# Interface substitutions in a minibinder against a Eubacteriales ATP-binding protein

The target is an ATP-binding protein from Eubacteriales.

Target sequence: MEELRIDASMENVDRLISILDERLEAVDCPMKTQLQLDVAVEEVFGNICQYAYGQAPGEAIVRMNITEQEANITFIDEGAPFNPLEKEEPDVEMEAMSENVGGLGIFMVKESMDAVTYEYNDGKNHLTIVKYLM

Starting binder sequence: SKRDEFFKRLRDADDEVLEEIVEKAAEAYLSRTALASRSIRDLLREVVKEALRKIVKRLKKKAEEEEEEEEEEEEDD

The two are predicted to dock like this:
């Protein structure tokens, strides 16, 4: 299991995706599945950058447990409680009609991952995505 | 409302209109994502479209179900 402490800033998205890609390639992850995970990680990390700390600086912790059978990735931040999974489909449906796709991300994550879960405890948001690699 | 207008569009949509909605959403996503400059763009587009098609079809089914429920509830309006 790897743990990465990274500033919650959009300029770090490329670094995070590069680390993810390297780990997935090491277990021969299919390219389609790798792209699904890339999309999910960008969306989840982007939400932390946008919402967790307002305009103040902050960190995210990303834990990756990637095996030949599964990718299990948990995002942890110390920001205000925010569960993106609580969005109802009607709200996302409204955003899907606009050219602003910022709200579509969580639904693409839910659709492409095998599990997505959220927990808030001890002042920290935890969001976990799971994708089977077989 | 904008939601109601979107749901009417989904209920009335045939497969060609649904695909048009998916195409517009996918192009908007590709124009904003950092992944588009790093990845095989054609494959990324297809991955995004596949997810969006499932989402759009589920929204259409939900819109149809809500219309049926509203008709049953609005008999005296």
């Amino acid at each position: 299991m790897e743990e990465l402490r990274i500033d919650a800033s959009m300029e770090n998205v490329d670094r995070l995706i590069s680390i993810l890609d390297e780990r997935l390639e090491a277990v021969d992850c299919p390219m389609k599945t790798q792209l699904q995970l890339d999309v999910a990680v960008e969306e989840v990390f982007g939400n932390i950058c946008q919402y967790a700390y307002g305009q103040a600086p902050g960190e995210a912790i990303v834990r990756m447990n990637i095996t030949e059978q599964e990718a299990n990735i948990t995002f942890i931040d110390e920001g205000a409680p925010f569960n993106p999974l609580e969005k109802e489909e009607p709200d996302v449906e409204m955003e899907a009609m606009s050219e602003n796709v910022g709200g579509l991300g969580i639904f693409m994550v839910k659709e492409s991952m095998d599990a997505v879960t959220y927990e808030y405890n001890d002042g920290k948001n935890h969001l976990t995505i799971v994708k089977y690699l077989m | 409302s904008k939601r109601d207008e979107f749901f009417k569009r989904l209920r009335d949509a045939d497969d060609e209109v649904l695909e048009e909605i998916v195409e517009k959403a996918a192009e908007a996503y590709l124009s904003r994502t950092a992944l588009a400059s790093r990845s095989i763009r054609d494959l990324l587009r297809e991955v995004v479209k596949e997810a969006l098609r499932k989402i759009v079809k589920r929204l259409k089914k939900k819109a149809e179900e809500e219309e049926e429920e509203e008709e049953e509830e609005e008999e005296d309006d």

All structures and effects on binding are a prediction model's estimates, presumably reasonable but not measured.

## Contacts from the binder's three helices

The starting design is the first template, the best design so far against which a variant is compared. Y29P replaces a helix 2 tyrosine that hydrogen-bonds to target E42 and rests against target V101 and M108. The predicted affinity conferred by Y29P trails far behind that of the template. The variant has no reliable bound arrangement. Proline probably disrupts the helix as well as removing the tyrosine's contacts.

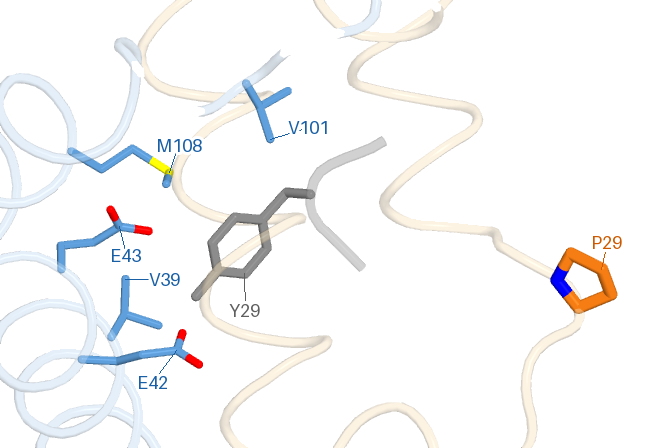
Y29P overlaid on the template's pose, with the old side chain in gray, the new one in orange and target residues, including E42, V101 and M108, in blue. Only one of the repeated predictions is pictured each time, with dashes for its possible hydrogen bonds; the text follows the consensus of the predictions, so the two can differ.

K54R exchanges a helix 3 lysine that lies against target E111. If the binder takes on K54R, its engagement with the target will likely be severely impaired. The binder can no longer be placed with confidence. The positive charge is conserved, and the contacts do not explain so large a loss.

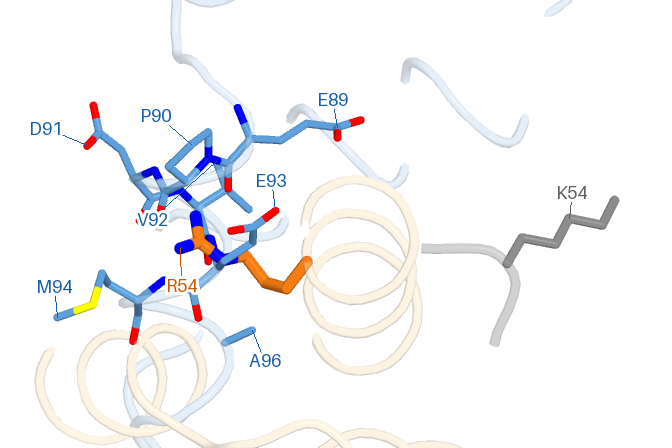
K54R overlaid on the template's pose, with target residues including E89, V92 and E93.

F6Y adds a hydroxyl to a helix 1 ring that contacts target E93 and M97. The F6Y variant's engagement with the target likely remains steady, and the template is kept. The tyrosine only grazes target E93, which suggests that the original ring's packing contributes little here.

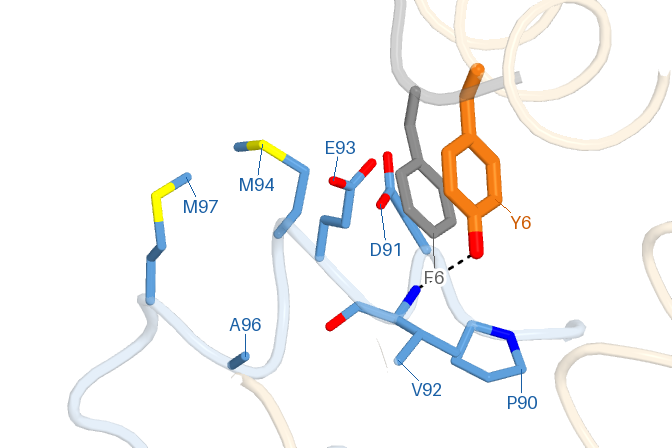
F6Y, with target residues including E93, M94 and M97.

R32Y replaces a helix 2 arginine in marginal contact with target E99 and V101. The prediction for R32Y is strongly unfavorable. No dependable complex emerges. Losing a positive charge near an acidic target residue may matter, but such faint contacts leave the result largely unexplained.

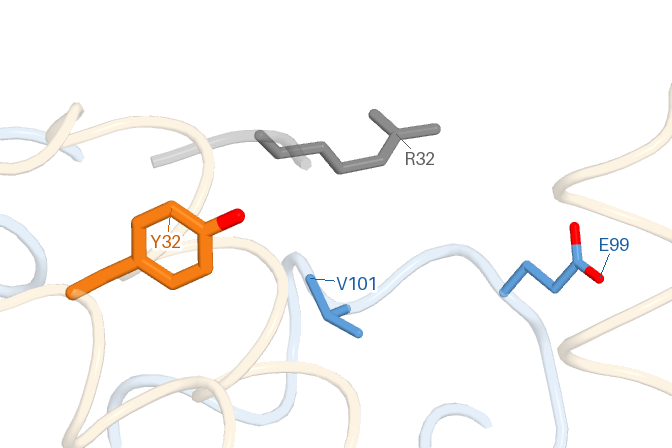
R32Y overlaid on the template's pose, with target E99 and V101.

## The binder loop and its flanking helices

R38H+L44I+R58K alters the loop and helix 3. Loop residue R38 contacts target I17, hydrogen-bonds to target S18 and forms a salt bridge with target D21. In helix 3, L44 grazes target L35 and V39, and R58 pairs with target E89 and E111. The predicted affinity conferred by the combination roughly equals that of the template, which is retained. H38 makes no lasting contact, I44 brushes target L35, and K58 keeps only the bridge to target E111. Binder Y29 also loses its hydrogen bond to target E42. New contacts, including a salt bridge from binder R3 to target E89, may compensate, or the lost polar contacts may be worth little.

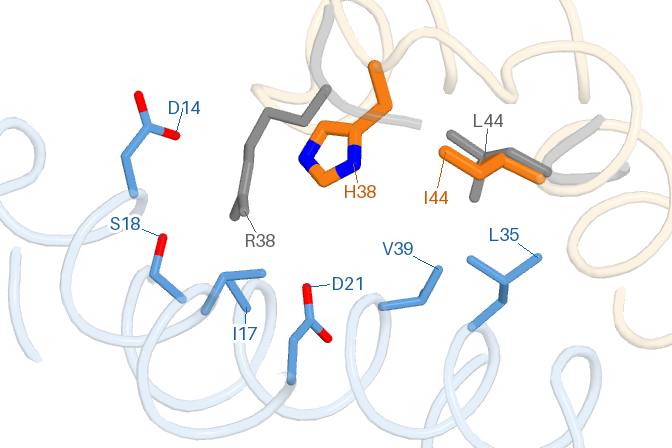
R38H and L44I, with target residues including I17, S18, D21 and L35.

E50I removes a helix 3 glutamate that forms a salt bridge with target K32. If the binder takes on E50I, its engagement will likely be greatly weakened. The model finds no convincing placement for this variant. Isoleucine cannot pair with the lysine, so the charge pair plausibly helps to position helix 3.

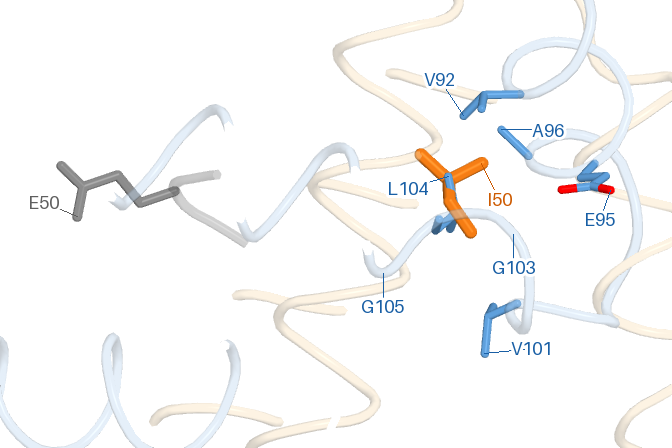
E50I overlaid on the template's pose, with target residues including V92, V101 and L104.

Y29L returns to the tyrosine that bonds to target E42 and contacts target V101 and M108. The Y29L variant's engagement with the target likely fades. Leucine keeps both hydrophobic contacts but cannot hydrogen-bond, and binder R38 loses touch with target I17 and S18. Because the bond to target E42 disappears without net cost in R38H+L44I+R58K, the ring's size and reach probably matter alongside its hydroxyl.

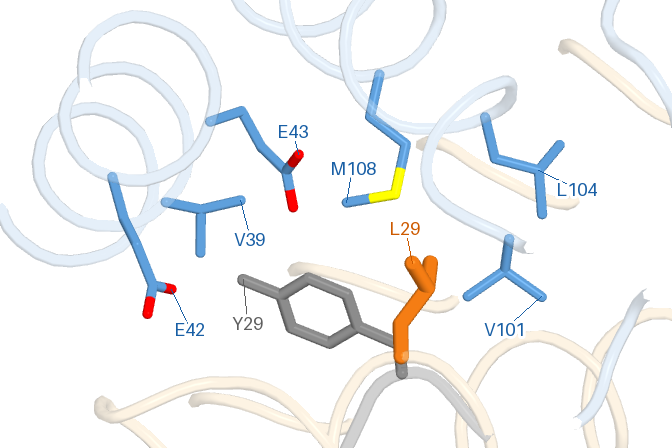
Y29L, with target residues including E42, V101 and M108.

A34L enlarges a loop alanine whose backbone hydrogen-bonds to target E42. For binding to the target, A34L is predicted to be favorable, and the variant becomes the template. Leucine preserves the backbone bond and reaches target V13, while binder R3 gains a salt bridge to target E89 and binder V48 meets target M108. The likely benefit is that leucine covers nonpolar helix surface that alanine is too short to reach.

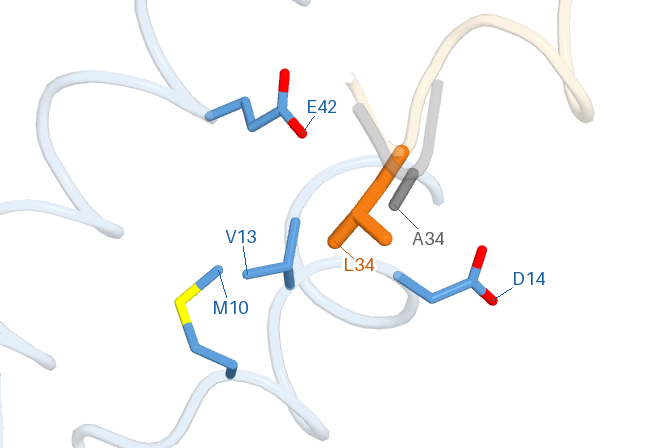
A34L, with target M10, V13, D14 and E42.

## The surfaces around target M108 and M31

I55K changes a helix 3 isoleucine seated against target F107, M108 and E111. The computed affinity conferred by I55K falls far below that of the template. The bound arrangement becomes uncertain. Lysine could in principle pair with the glutamate, but placing a charge against phenylalanine and methionine probably costs much more than that would return.

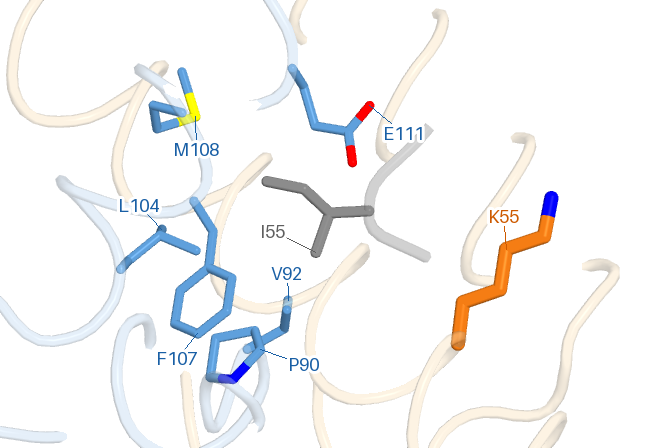
I55K overlaid on the template's pose, with target residues including F107, M108 and E111.

L52M replaces a helix 3 leucine that contacts target L104 and M108. If the binder takes on L52M, its engagement will likely be sharply reduced. No trustworthy pose remains from which to read new contacts. Methionine is also hydrophobic, so this site may depend on leucine's branched, less flexible shape.

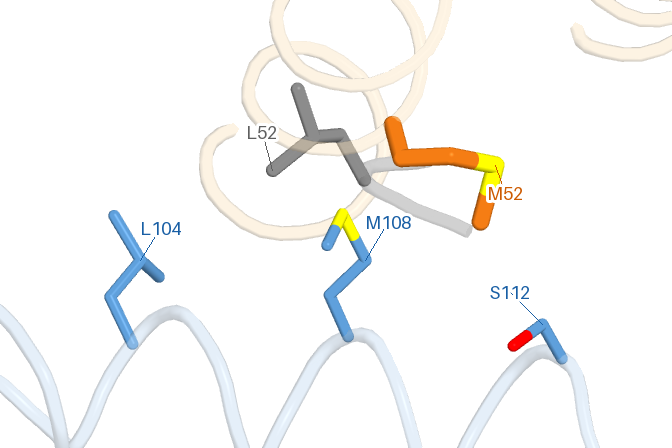
L52M, with target L104, M108 and S112.

I40H changes a loop isoleucine that has no persistent target contact. The I40H variant's engagement with the target likely intensifies, and the substitution joins A34L in the template. Histidine settles against target M31 and the binder shifts, bringing binder F6 onto target M94 and M97 and binder L35 onto target E42. The gain may come from the new ring-to-methionine contact, the repositioning or both.

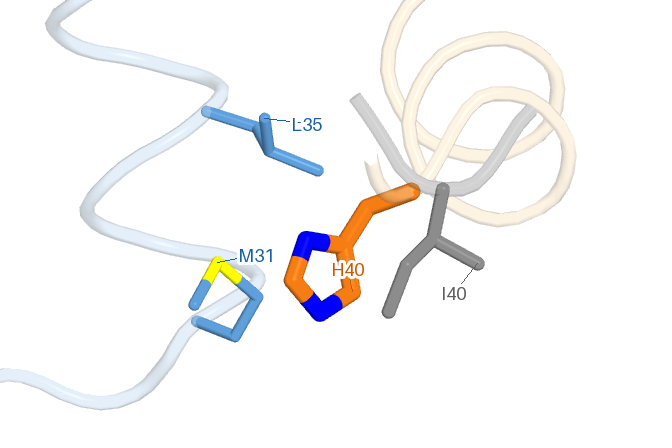
I40H, with target M31 and L35.

Y29R+L44A+L59M spans helices 2 and 3. In this template, Y29 contacts target V39 and M108 and bonds to target E42, L44 skims target L35 and V39, and L59 meets target E93. The combination is computed to be unfavorable. R29 forms a salt bridge with target E43 and contacts target V101 and M108, A44 grazes target L35, and M59 moves to target P90 and V92. In the loop, binder L34 loses its backbone bond to target E42, and binder L35 leaves target I17 and E42. This loosening may outweigh the new charge pair, although no single substitution can be blamed.

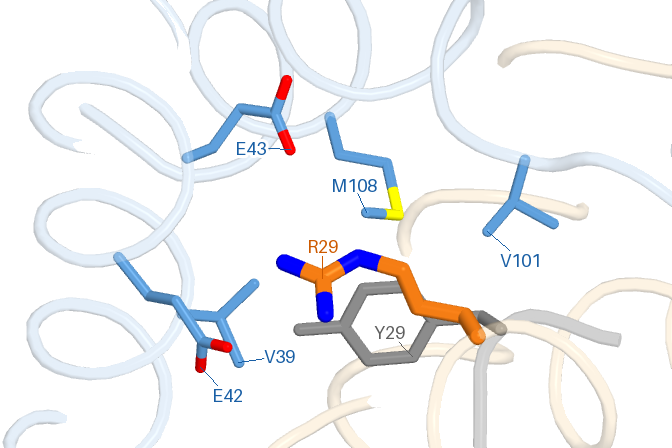
Y29R, with target residues including E42, E43 and M108.

V17E+R32K+A51I also spans helices 2 and 3. V17 has no stable target contact, R32 now rests on target V101, and A51 touches target M108. The predicted affinity conferred by the combination exceeds that of the template, and all three substitutions are carried forward. Binder E17 still makes no stable contact and binder K32 only brushes target V101, whereas I51 contacts both target M108 and S112. Fuller packing at position 51 is a plausible cause, but it is not tested alone, and helix 1 also gains contacts with target E89, V92 and E93.

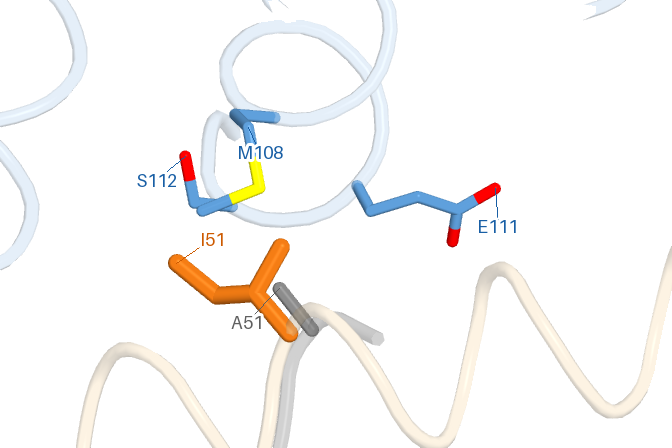
A51I, with target M108, E111 and S112.

## Helix contacts from the target's acidic loop to its L35 surface

K2W replaces a helix 1 lysine lying against target E93. If the binder takes on K2W, its engagement will likely be preserved, and the template stands. Tryptophan contacts the same glutamate and nothing more, suggesting that this polar edge offers a large ring little to bury.

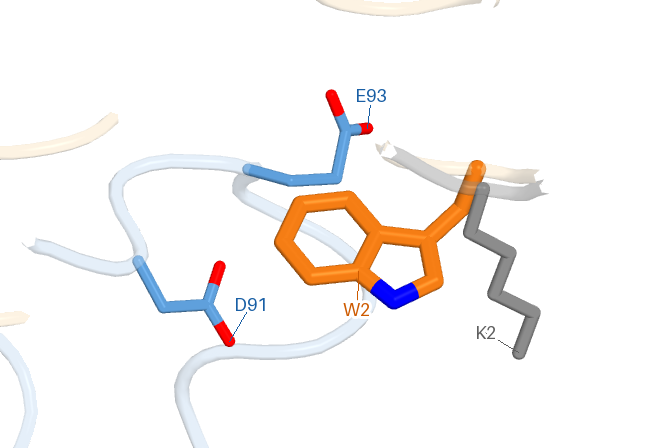
K2W, with target D91 and E93.

I21Y+L44M+I51Y changes three aliphatic residues. I21 in helix 2 has no regular target contact, while in helix 3 L44 lightly touches target L35 and V39 and I51 sits on target M108 and S112. This variant's engagement with the target likely fades drastically. Yet Y21 grazes target M97, M44 lies more fully against target L35 and V39, and Y51 keeps its predecessor's partners while hydrogen-bonding to target Q36. Elsewhere, binder V47 loses target L35 and binder I55 loses target L104. The added bulk may displace helix 3 or strain the binder's fold, but the three effects cannot be separated.

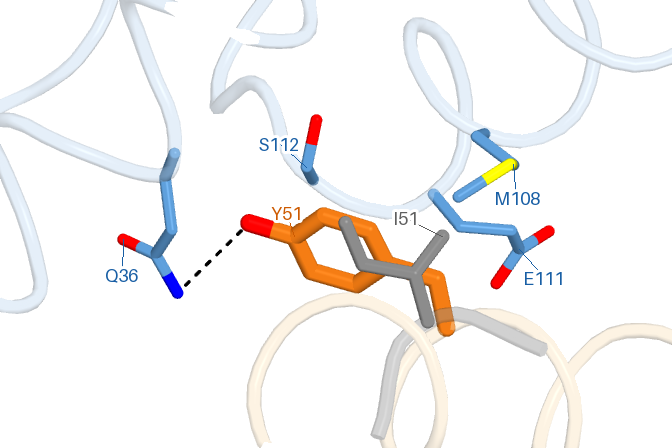
I51Y, with target Q36, M108, E111 and S112.

R58E reverses the charge of a helix 3 arginine paired with target E111. R58E is predicted to have essentially no effect on binding, and it is not adopted. The salt bridge gives way to two neighboring negative charges. Their tolerance suggests that the site is exposed enough for water to screen them.

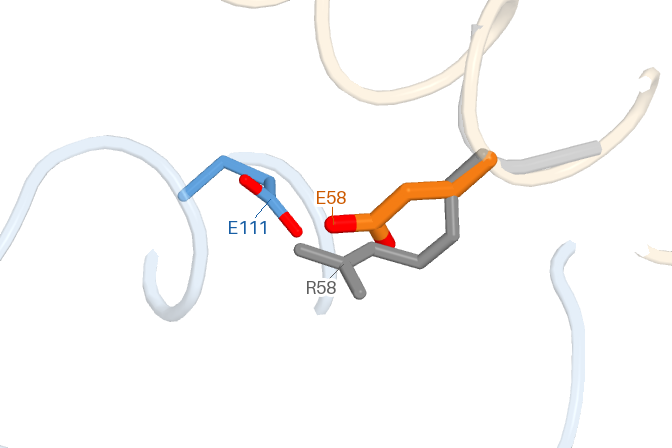
R58E, with target E111.

A25V enlarges a helix 2 alanine at the fringe of target M97, S98 and V101. The expected affinity conferred by A25V about equals that of the template, which stays unchanged. Valine makes only glancing contact with target L104 and probably buries too little surface to matter.

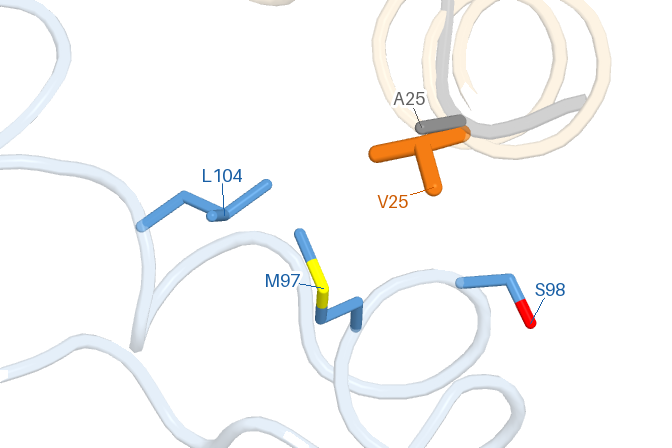
A25V, with target M97, S98 and L104.

L43Y replaces a helix 3 leucine that contacts target M31 and L35. If the binder takes on L43Y, its engagement will likely be maintained, so the template keeps leucine. Tyrosine retains both contacts and adds target K32, while binder Y29 loses its hydrogen bond to target E43 and binder I55 leaves target L104. The site appears to have room for a ring, with gains and losses roughly cancelling.

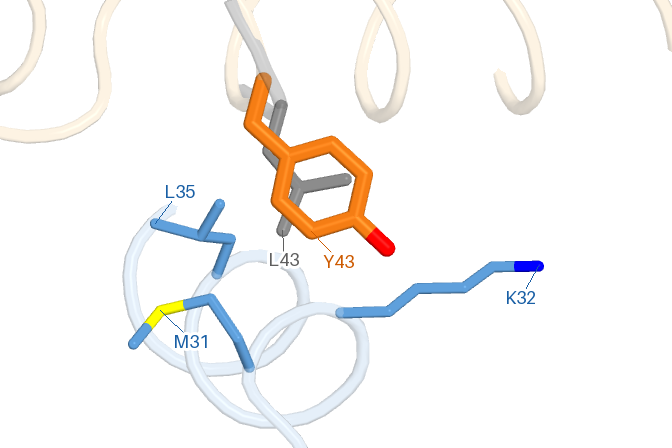
L43Y, with target M31, K32 and L35.

L52Q+R58V+K62Y lies entirely in helix 3. L52 contacts target L104 and M108, while R58 and K62 form salt bridges with target E111 and E89, respectively. The modelled effect on binding is unfavorable, and the template is retained. Q52 only skims target V101, G102 and M108, V58 scarcely reaches target E111, and Y62 rests on target E89 without a charge pair. Given the sensitivity to L52M and the tolerance of R58E, lost packing at position 52 is a reasonable suspect, though this variant does not isolate it.

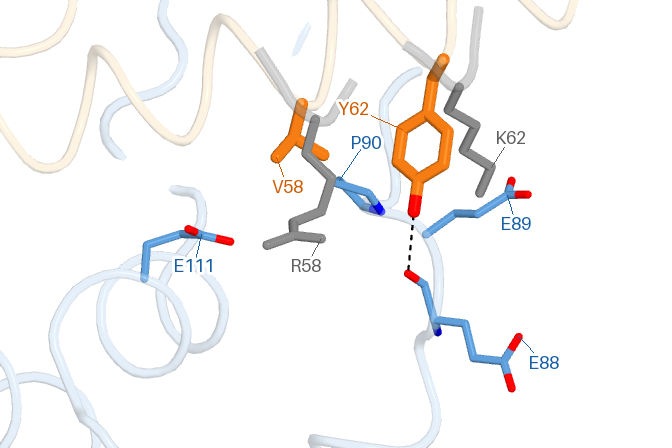
K62Y and R58V, with target E88, E89, P90 and E111.

## The whole interface

The best design carries V17E+R32K+A34L+I40H+A51I and is predicted to bind far better than the starting design, with a confidently modelled interface.

Final binder sequence: SKRDEFFKRLRDADDEELEEIVEKAAEAYLSKTLLASRSHRDLLREVVKEILRKIVKRLKKKAEEEEEEEEEEEEDD

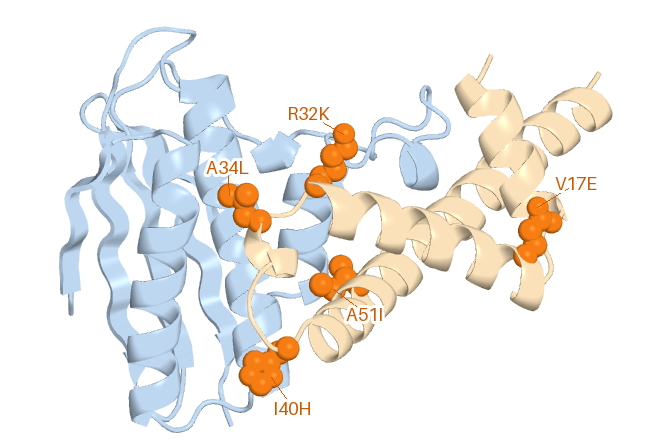
The final complex, with the target in pale blue, the binder in pale orange and the side chains that differ from the start as orange spheres.

The predictions favor a closely fitted aliphatic face on binder helix 3, with I51, L52 and I55 covering the patch formed by target L104, F107 and M108. Beside it they favor tyrosine at binder position 29, which spans target V101 and M108 and the acidic target pair E42 and E43. They also favor keeping binder E50 opposite target K32, lysine at binder position 54 and a basic residue at binder position 32. In the loop, the individually supported gains are leucine at 34, reaching target V13, and histidine at 40, against target M31.

Binder positions 2, 6, 25, 43 and 58 tolerate the single substitutions tried, with no predicted benefit. The predictions disfavor proline or leucine at 29, tyrosine at 32, isoleucine at 50, lysine at 55, and even the conservative L52M and K54R. On the weaker evidence of combined substitutions, they also argue against a polar residue at 52 and a large aromatic ring at 51.